Designing a minibinder against anthranilate synthase component II

The target is a variant of anthranilate synthase component II from Protostomia, possibly a single domain of the protein.

Target sequence: MDGHMMDPKERVFLEAAERGDKHTMMRCLSPPNAVNVNCTDILGRSAIQIAVDNENVEIVELLLLQENVKIGEWAFETIINYKII

Starting binder sequence: MSLLERFEKEMQDRFKEKGLPNASLKIEKVEDEDIDPNKDLYELTLKFSDDDGNVLDEIINYLELFKEDTEEQMIYNFKMAVKFLVILLRIIMN

In silico complex, binder last:
Amino acid sequence: MDGHMMDPKERVFLEAAERGDKHTMMRCLSPPNAVNVNCTDILGRSAIQIAVDNENVEIVELLLLQENVKIGEWAFETIINYKII
Amino acid sequence: MSLLERFEKEMQDRFKEKGLPNASLKIEKVEDEDIDPNKDLYELTLKFSDDDGNVLDEIINYLELFKEDTEEQMIYNFKMAVKFLVILLRIIMN
């Protein structure tokens, strides 16, 4: 775990997910140089996994609107049958 | 009481606590010939009803777990799956 180097923008994005800061996350996802929505912290947690663990409905909803978001990157190596409309 | 039954009961208690007294959860291990032989497949059904018992919505999702996972790992993954299902229900119902 020690010595893992994160892109500064990825760090900002994932820290914003942890604290529920939707506005910062949206800024990170905006062009130019949009962050990879599926980036992970040193524990391997993506933003959506953080938001689900924190039960933050607003942040999960934001992330589910992103075109390439993946759900099973860490704890959810699973088949999720329903798409969010 | 089996592991799954114990977990289902704990989650029912939590639904009351979180303002979802009419939500119910069922978890069943299901058979699927196409699944990775090192994994088990679980079907999670979250049902939401009105106060009269009429079903308003139902979300069914699947979770694959490694057969070699410990009970602690299984419970963690079930908890994450349930949290996700509850969030989906809240999004859909809004």
């Amino acid at each position: 775990m020690d010595g893992h180097m994160m892109d500064p923008k990825e760090r900002v994005f994932l820290e914003a997910a942890e604290r529920g800061d939707k506005h910062t996350m949206m800024r990170c996802l905006s062009p130019p140089n949009a962050v990879n929505v599926n980036c992970t912290d040193i524990l391997g947690r993506s933003a959506i996994q953080i938001a689900v663990d924190n039960e933050n409905v607003e942040i999960v909803e934001l992330l589910l609107l992103q075109e390439n978001v993946k759900i099973g990157e860490w704890a959810f190596e699973t088949i999720i049958n329903y798409k969010i409309i | 009481m089996s592991l799954l039954e114990r977990f289902e009961k704990e989650m029912q208690d939590r639904f009351k606590e979180k303002g979802l007294p009419n939500a119910s959860l069922k978890i069943e291990k299901v058979e699927d010939e196409d699944i990775d032989p090192n994994k088990d497949l679980y079907e999670l059904t979250l049902k939401f009803s009105d106060d009269d018992g009429n079903v308003l919505d139902e979300i069914i999702n699947y979770l694959e777990l490694f057969k070699e996972d410990t009970e602690e790992q299984m419970i963690y993954n079930f908890k994450m799956a349930v949290k996700f299902l509850v969030i989906l229900l809240r999004i859909i119902m809004n």

All structures and effects on binding described here are a model's predictions, plausible perhaps, but not measured.

The first candidate makes three edits in the binder's second helix: A81D, K83N and L88I. A81 rests on target F76 and L88 on target I84, while K83 lies against target V52, D53 and E55, holding D53 by a salt bridge and a backbone hydrogen bond. The modelled interaction gets weaker. N83 hydrogen-bonds to the target's V52 backbone but loses D53, D81 sets a charge against F76, and I88 only grazes target L64. Any of these could be responsible.

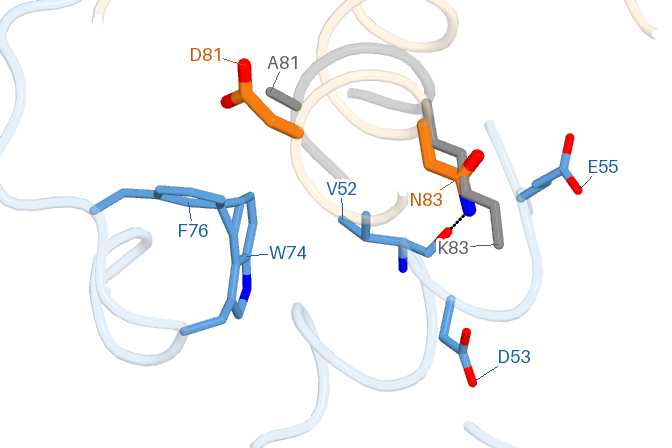
K83N and A81D near target V52, D53, E55 and F76, with old side chains in gray, new ones in orange and target residues in blue. In every panel, a dashed line is a polar contact in that particular model; the description keeps to bonds found in a majority of the models.

The next candidate returns to the starting design with L88F alone, replacing the leucine that meets target I84. The result is a weaker modelled interaction. The ring contacts target I80 instead, which suggests that the residue's fit matters here as well as its hydrophobicity.

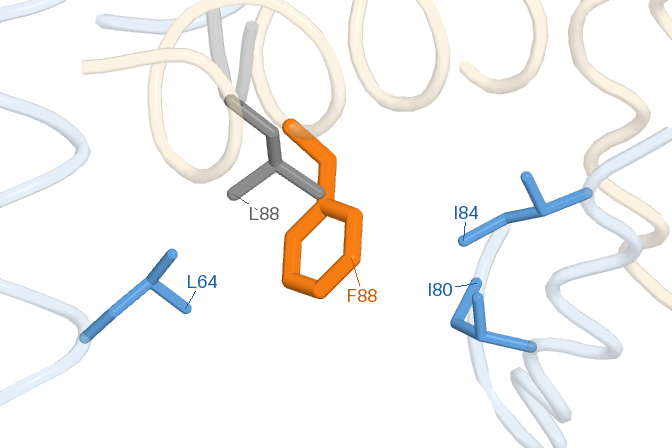
L88F with target L64, I80 and I84.

Y76V, F84L and I87A all shrink side chains on the second helix. Y76 has no lasting partner, F84 touches target V52 and I71, and I87 sits among target V52, E55, V57 and V60. The modelled interaction becomes far weaker, and the binder can no longer be placed reliably. Trimming two neighbouring hydrophobic contacts probably leaves too little to seat the helix.

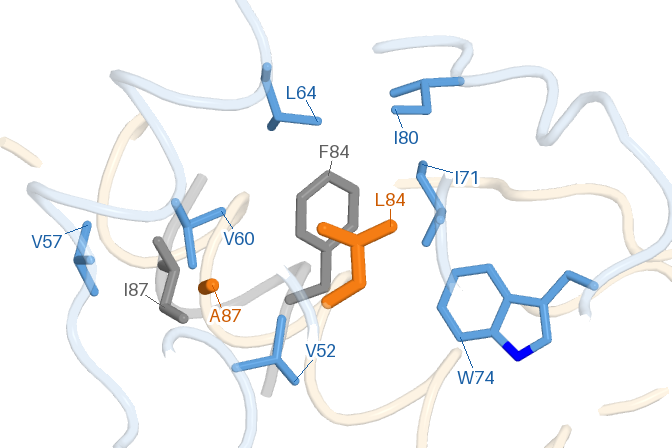
F84L and I87A with target V52, V57, V60 and I71.

F84L by itself tests the ring that lies against target V52 and I71. The modelled interaction weakens, though less severely. Leucine keeps V52 but exchanges I71 for target W74, so this hydrophobic patch seems to prefer a large aromatic side chain.

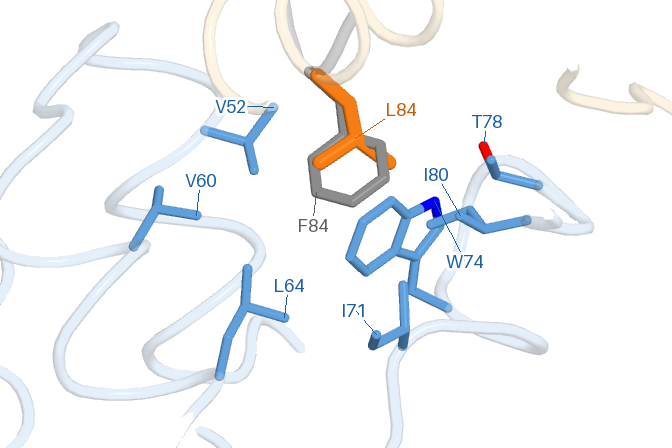
F84L with target V52, I71 and W74.

Another candidate combines E64N, on the binder's third strand, with A81I and L88Y. E64 brushes target E77, while A81 and L88 contact target F76 and I84. Together the edits weaken the modelled interaction. The binder shifts, bringing I81 to target W74 and Y88 to target K83, and its R90 leaves target V57. The bulkier helix residues may disturb the original fit.

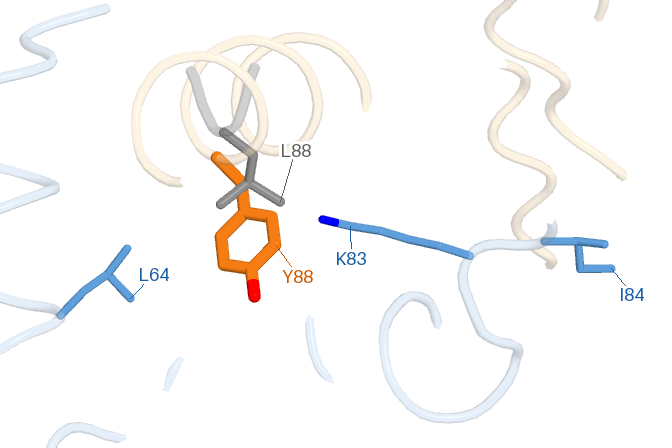
L88Y with target L64, K83 and I84.

E58Q and Y76R, at positions with no persistent target partner, are next joined to F84L, which removes the ring from target V52 and I71. The modelled interaction is much weaker. L84 again meets V52 and W74, but binder I87 loses V52 and R90 loses target V57. Since F84L alone costs less, the other edits probably add to the loss indirectly, as neither makes a lasting contact.

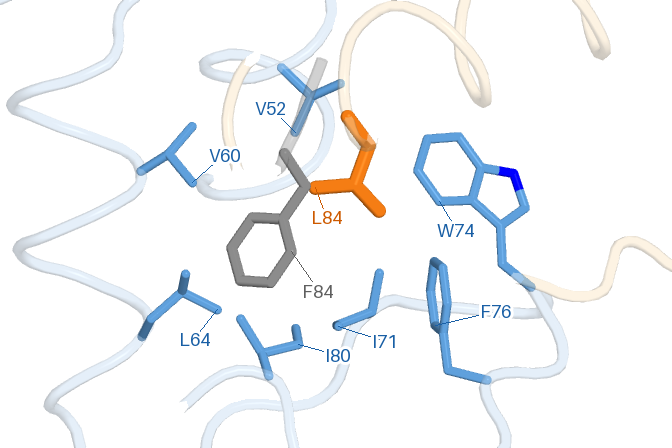
F84L amid target V52, V60, I71 and W74.

The following candidate carries I60Y, Y76F and I91M. On the third strand, I60 skims target N81 and Y82; on the second helix, Y76 is unengaged and I91 leans on target E61. A weaker modelled interaction follows. M91 spreads across target V57, V60, E61 and L64, Y60 just reaches target I79, and F76 remains free. The contacts do not explain the decline.

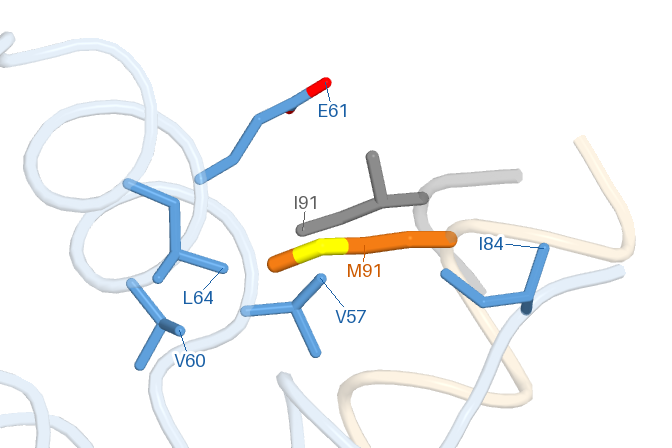
I91M with target V57, V60, E61 and L64.

I91R puts a positive charge in place of the isoleucine beside target E61. The modelled interaction weakens sharply. R91 does form a salt bridge with E61, but binder R90 loses target V57. The ion pair probably cannot repay the cost of bringing a long, charged side chain onto an otherwise hydrophobic surface.

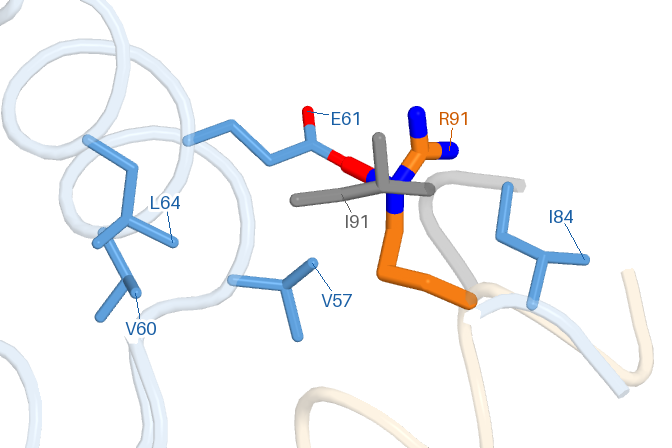
I91R with target V57, E61 and L64.

R14Y changes a residue on the binder's first helix that has no regular contact with the target. Here the modelled interaction gets stronger, and the candidate replaces the starting sequence as the best design so far. Y14 lies against target E55 and hydrogen-bonds to it. A rigid ring with a hydroxyl probably engages this glutamate more steadily than a flexible arginine can.

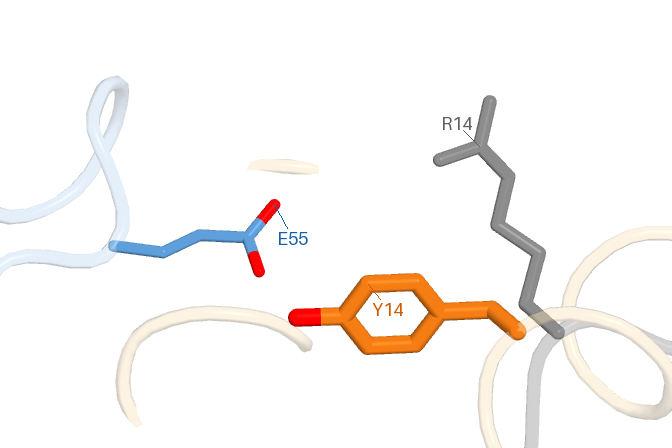
R14Y beside target E55, with the old binder laid onto the new pose.

With Y14 in place, the next edits are D57L, I59F and I91W. On the third strand, D57 lightly meets target N81 to K83, and I59 target T78 to I80; I91 now contacts target V57 and E61. The modelled interaction comes out weaker. L57 settles on target Y82 and F59 on target I80, while W91 hydrogen-bonds to E61 and reaches target L64. Both W91 and binder R90 are now without V57, so the large ring may offset gains along the strand.

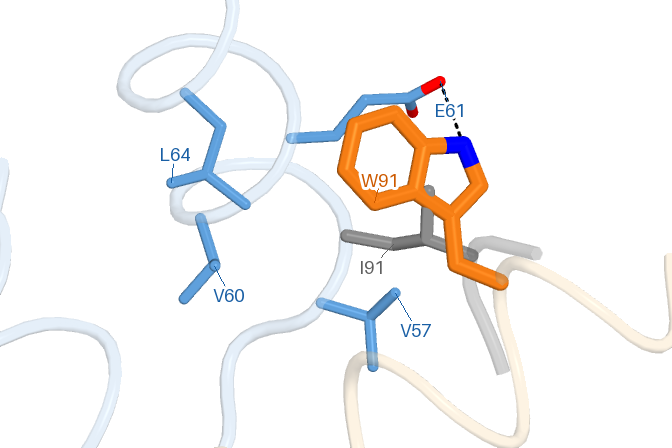
I91W with target V57, E61 and L64.

I59V, Y76W and L88K alter three marginal contacts: I59 with target T78 to I80, Y76 with target D53, and L88 with target L64 and T78. This combination weakens the modelled interaction. V59 finds target Y82, but W76 and K88 have no stable partner, and binder R90 loses target V57. A lysine near hydrophobic surface is one possible cause.

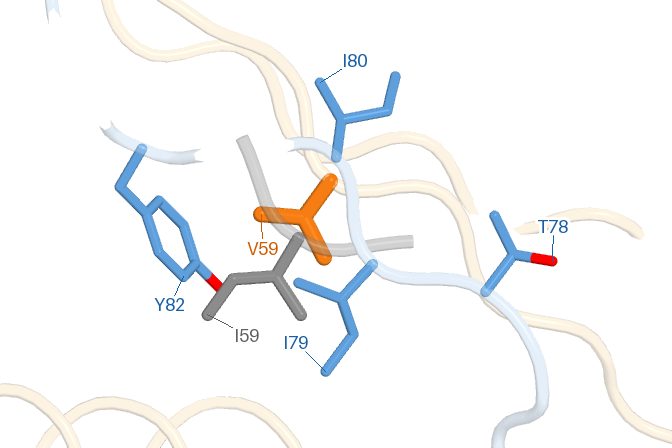
I59V with target T78, I79, I80 and Y82.

I91F alone places a ring where isoleucine touches target V57 and E61. The modelled interaction gets weaker, although F91 keeps both partners and adds target L64. The contacts give no clear reason, but the compact, branched isoleucine may suit the space better than longer side chains.

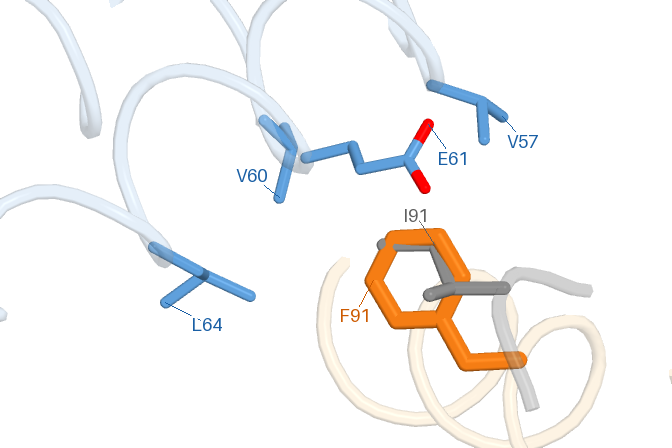
I91F with target V57, V60, E61 and L64.

D57I, E58D and L63M all lie on the third strand. D57 grazes target N81 to K83, E58 shares a backbone hydrogen bond with target N81, and L63 rests against target W74. The modelled interaction strengthens, and all three edits enter the best design so far. Their own contacts change little, but binder L56 gains a backbone hydrogen bond with target K83. Isoleucine favors strand structure more than aspartate does, which may extend the pairing, though no edit is tested separately.

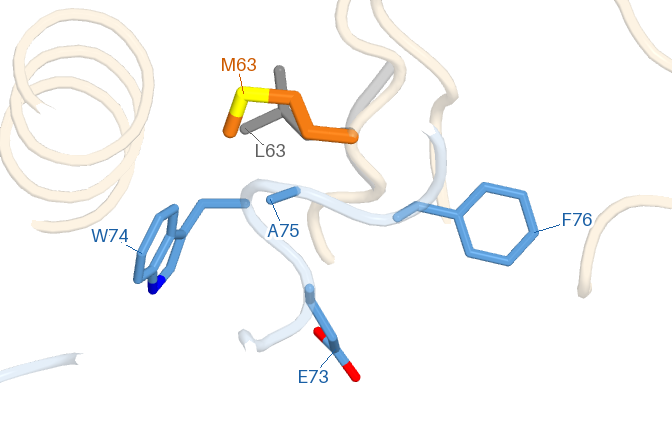
L63M with target E73, W74, A75 and F76.

The same strand next receives L56Y, I59F and E64L. L56 and E64 pair through their backbones with target K83 and E73, respectively, and I59 contacts target I80. The modelled interaction grows stronger, making this the best design so far. The old contacts persist, while Y56 adds target I85, L64 lies across target E73 and F76, and binder N54 pairs with the I85 backbone. The edits plausibly secure both ends of the strand, and removing a negative charge near E73 may also help.

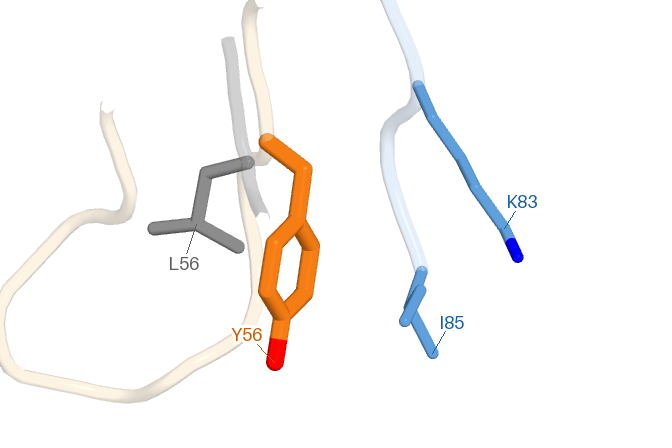
L56Y with target K83 and I85.

On this background come K39R, D58L and Y62L. K39, on the second strand, forms a salt bridge with target E73. D58 pairs with the backbone of target N81, and Y62 with that of target F76 and E77, also lying against E77. The modelled interaction weakens. The salt bridge and these backbone bonds disappear, as do those of binder N54 and Y56. Although L58 finds target Y82, the strand appears to come partly unzipped.

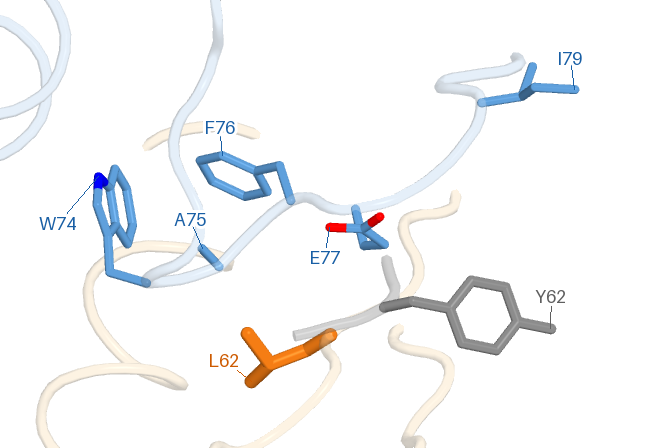
Y62L with target W74, A75, F76 and E77.

Y62D, F84V and I92M span the third strand and second helix. Y62 pairs with target F76 and E77, F84 now nestles among target V52, L64, I71, W74 and A75, and I92 touches target I80. The modelled interaction is far weaker. D62 keeps only its backbone bond to E77, V84 meets just V52, I71 and F76, and M92 hardly reaches I80. Binder N61 also lets go of W74 and A75. An underfilled pocket and an acid beside E77 are both likely costs.

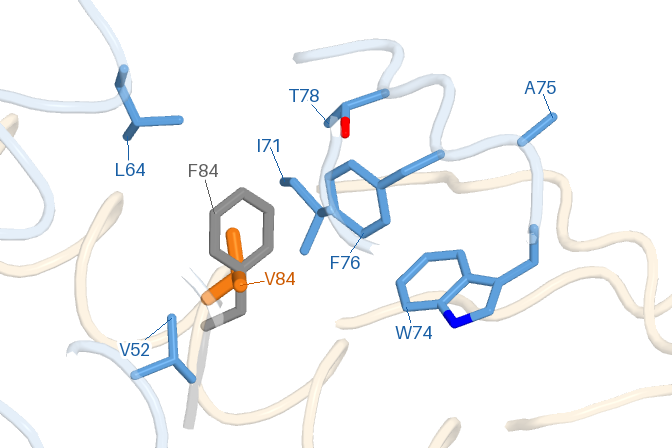
F84V with target V52, L64, I71, W74 and A75.

Y56H, M80R and F84I follow. Y56 holds target K83 and I85, M80 covers target Q49, V52, D53 and W74, and F84 occupies its hydrophobic pocket. The edits greatly weaken the modelled interaction. R80 gains a salt bridge with D53 but gives up Q49 and V52, I84 retains only V52 and W74, and H56 loses the backbone bond. Binder K39 and N61 lose contacts too. The new ion pair seems poor compensation for so much lost packing.

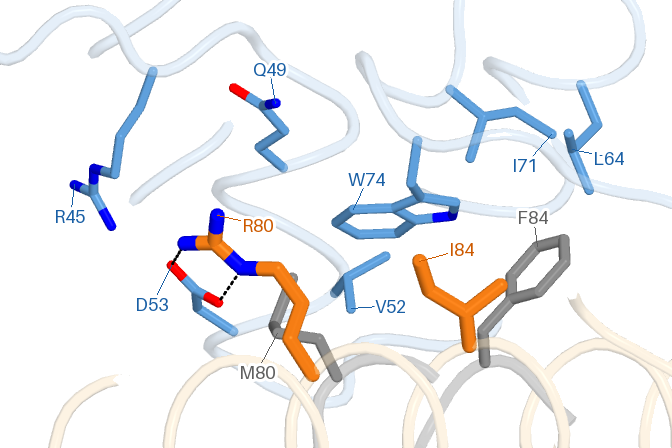
F84I and M80R with target Q49, V52, D53, I71 and W74.

F84W enlarges the ring that sits among target V52, L64, I71, W74 and A75. The modelled interaction is essentially unchanged, and the best design so far keeps phenylalanine. W84 preserves these contacts and hydrogen-bonds to target T78; binder Y76 gains a hydrogen bond to target Q49, while N61 loses A75. The pocket apparently accepts either large ring.

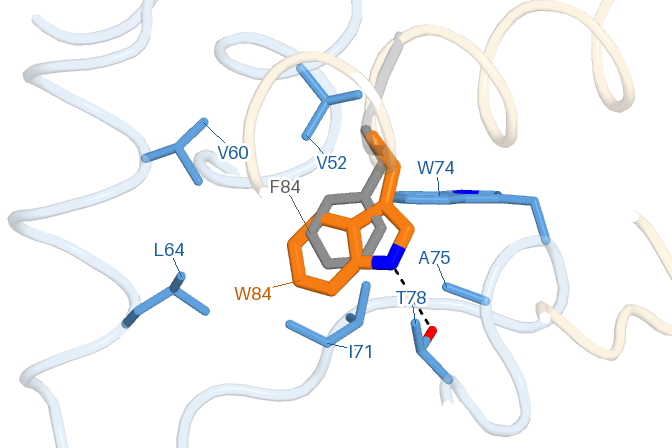
F84W with target V52, L64, I71, W74 and T78.

K83I replaces the lysine that lies along target V52 and E55 and binds target D53 through both its side chain and its backbone. The modelled interaction gets weaker. I83 keeps V52 and E55 but loses D53, and farther away binder N54 and Y56 release target I85. As with asparagine earlier, a neutral residue seems unable to match lysine at this acidic edge.

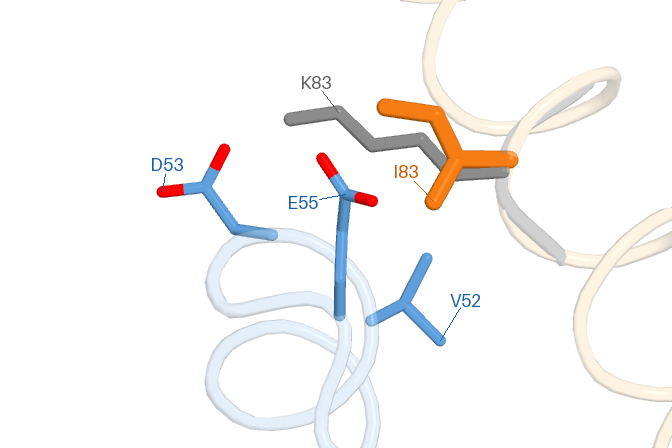
K83I with target V52, D53 and E55.

The best design overall carries R14Y, L56Y, D57I, E58D, I59F, L63M and E64L. Its modelled interaction is far stronger than that of the starting design, and its interface is predicted with confidence.

Final binder sequence: MSLLERFEKEMQDYFKEKGLPNASLKIEKVEDEDIDPNKDLYELTLKFSDDDGNVYIDFINYMLLFKEDTEEQMIYNFKMAVKFLVILLRIIMN

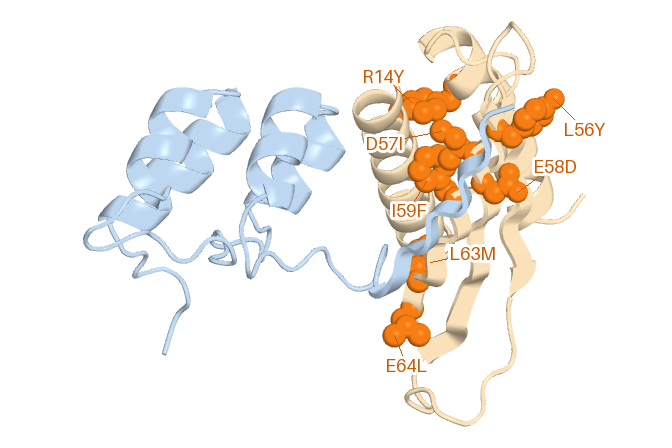
The final complex, with the target in pale blue, the binder in pale orange and side chains that differ from the start as orange spheres.

The predictions favor a binder that combines strand pairing with a closely fitted helix. Binder residues 54 to 64 run along target residues 73 to 85, joined by backbone hydrogen bonds and supported by hydrophobic or aromatic side chains at 56, 57, 59, 62, 63 and 64, although the edits there are tested only in groups. On the second helix, the favored residues are a large aromatic at 84, methionine at 80, leucine at 88 and isoleucine at 87 and 91, with the firmest evidence for 84, 88 and 91. The target's acidic residues are best met by binder Y14 and K18 at E55, K83 at D53 and K39 at E73.

The predictions argue against smaller aliphatic residues at 84, a ring at 88, a ring or arginine at 91, a neutral replacement for K83, and changes that loosen the strand pairing. An added salt bridge or a wider spread of contacts does not by itself improve predicted binding to this target.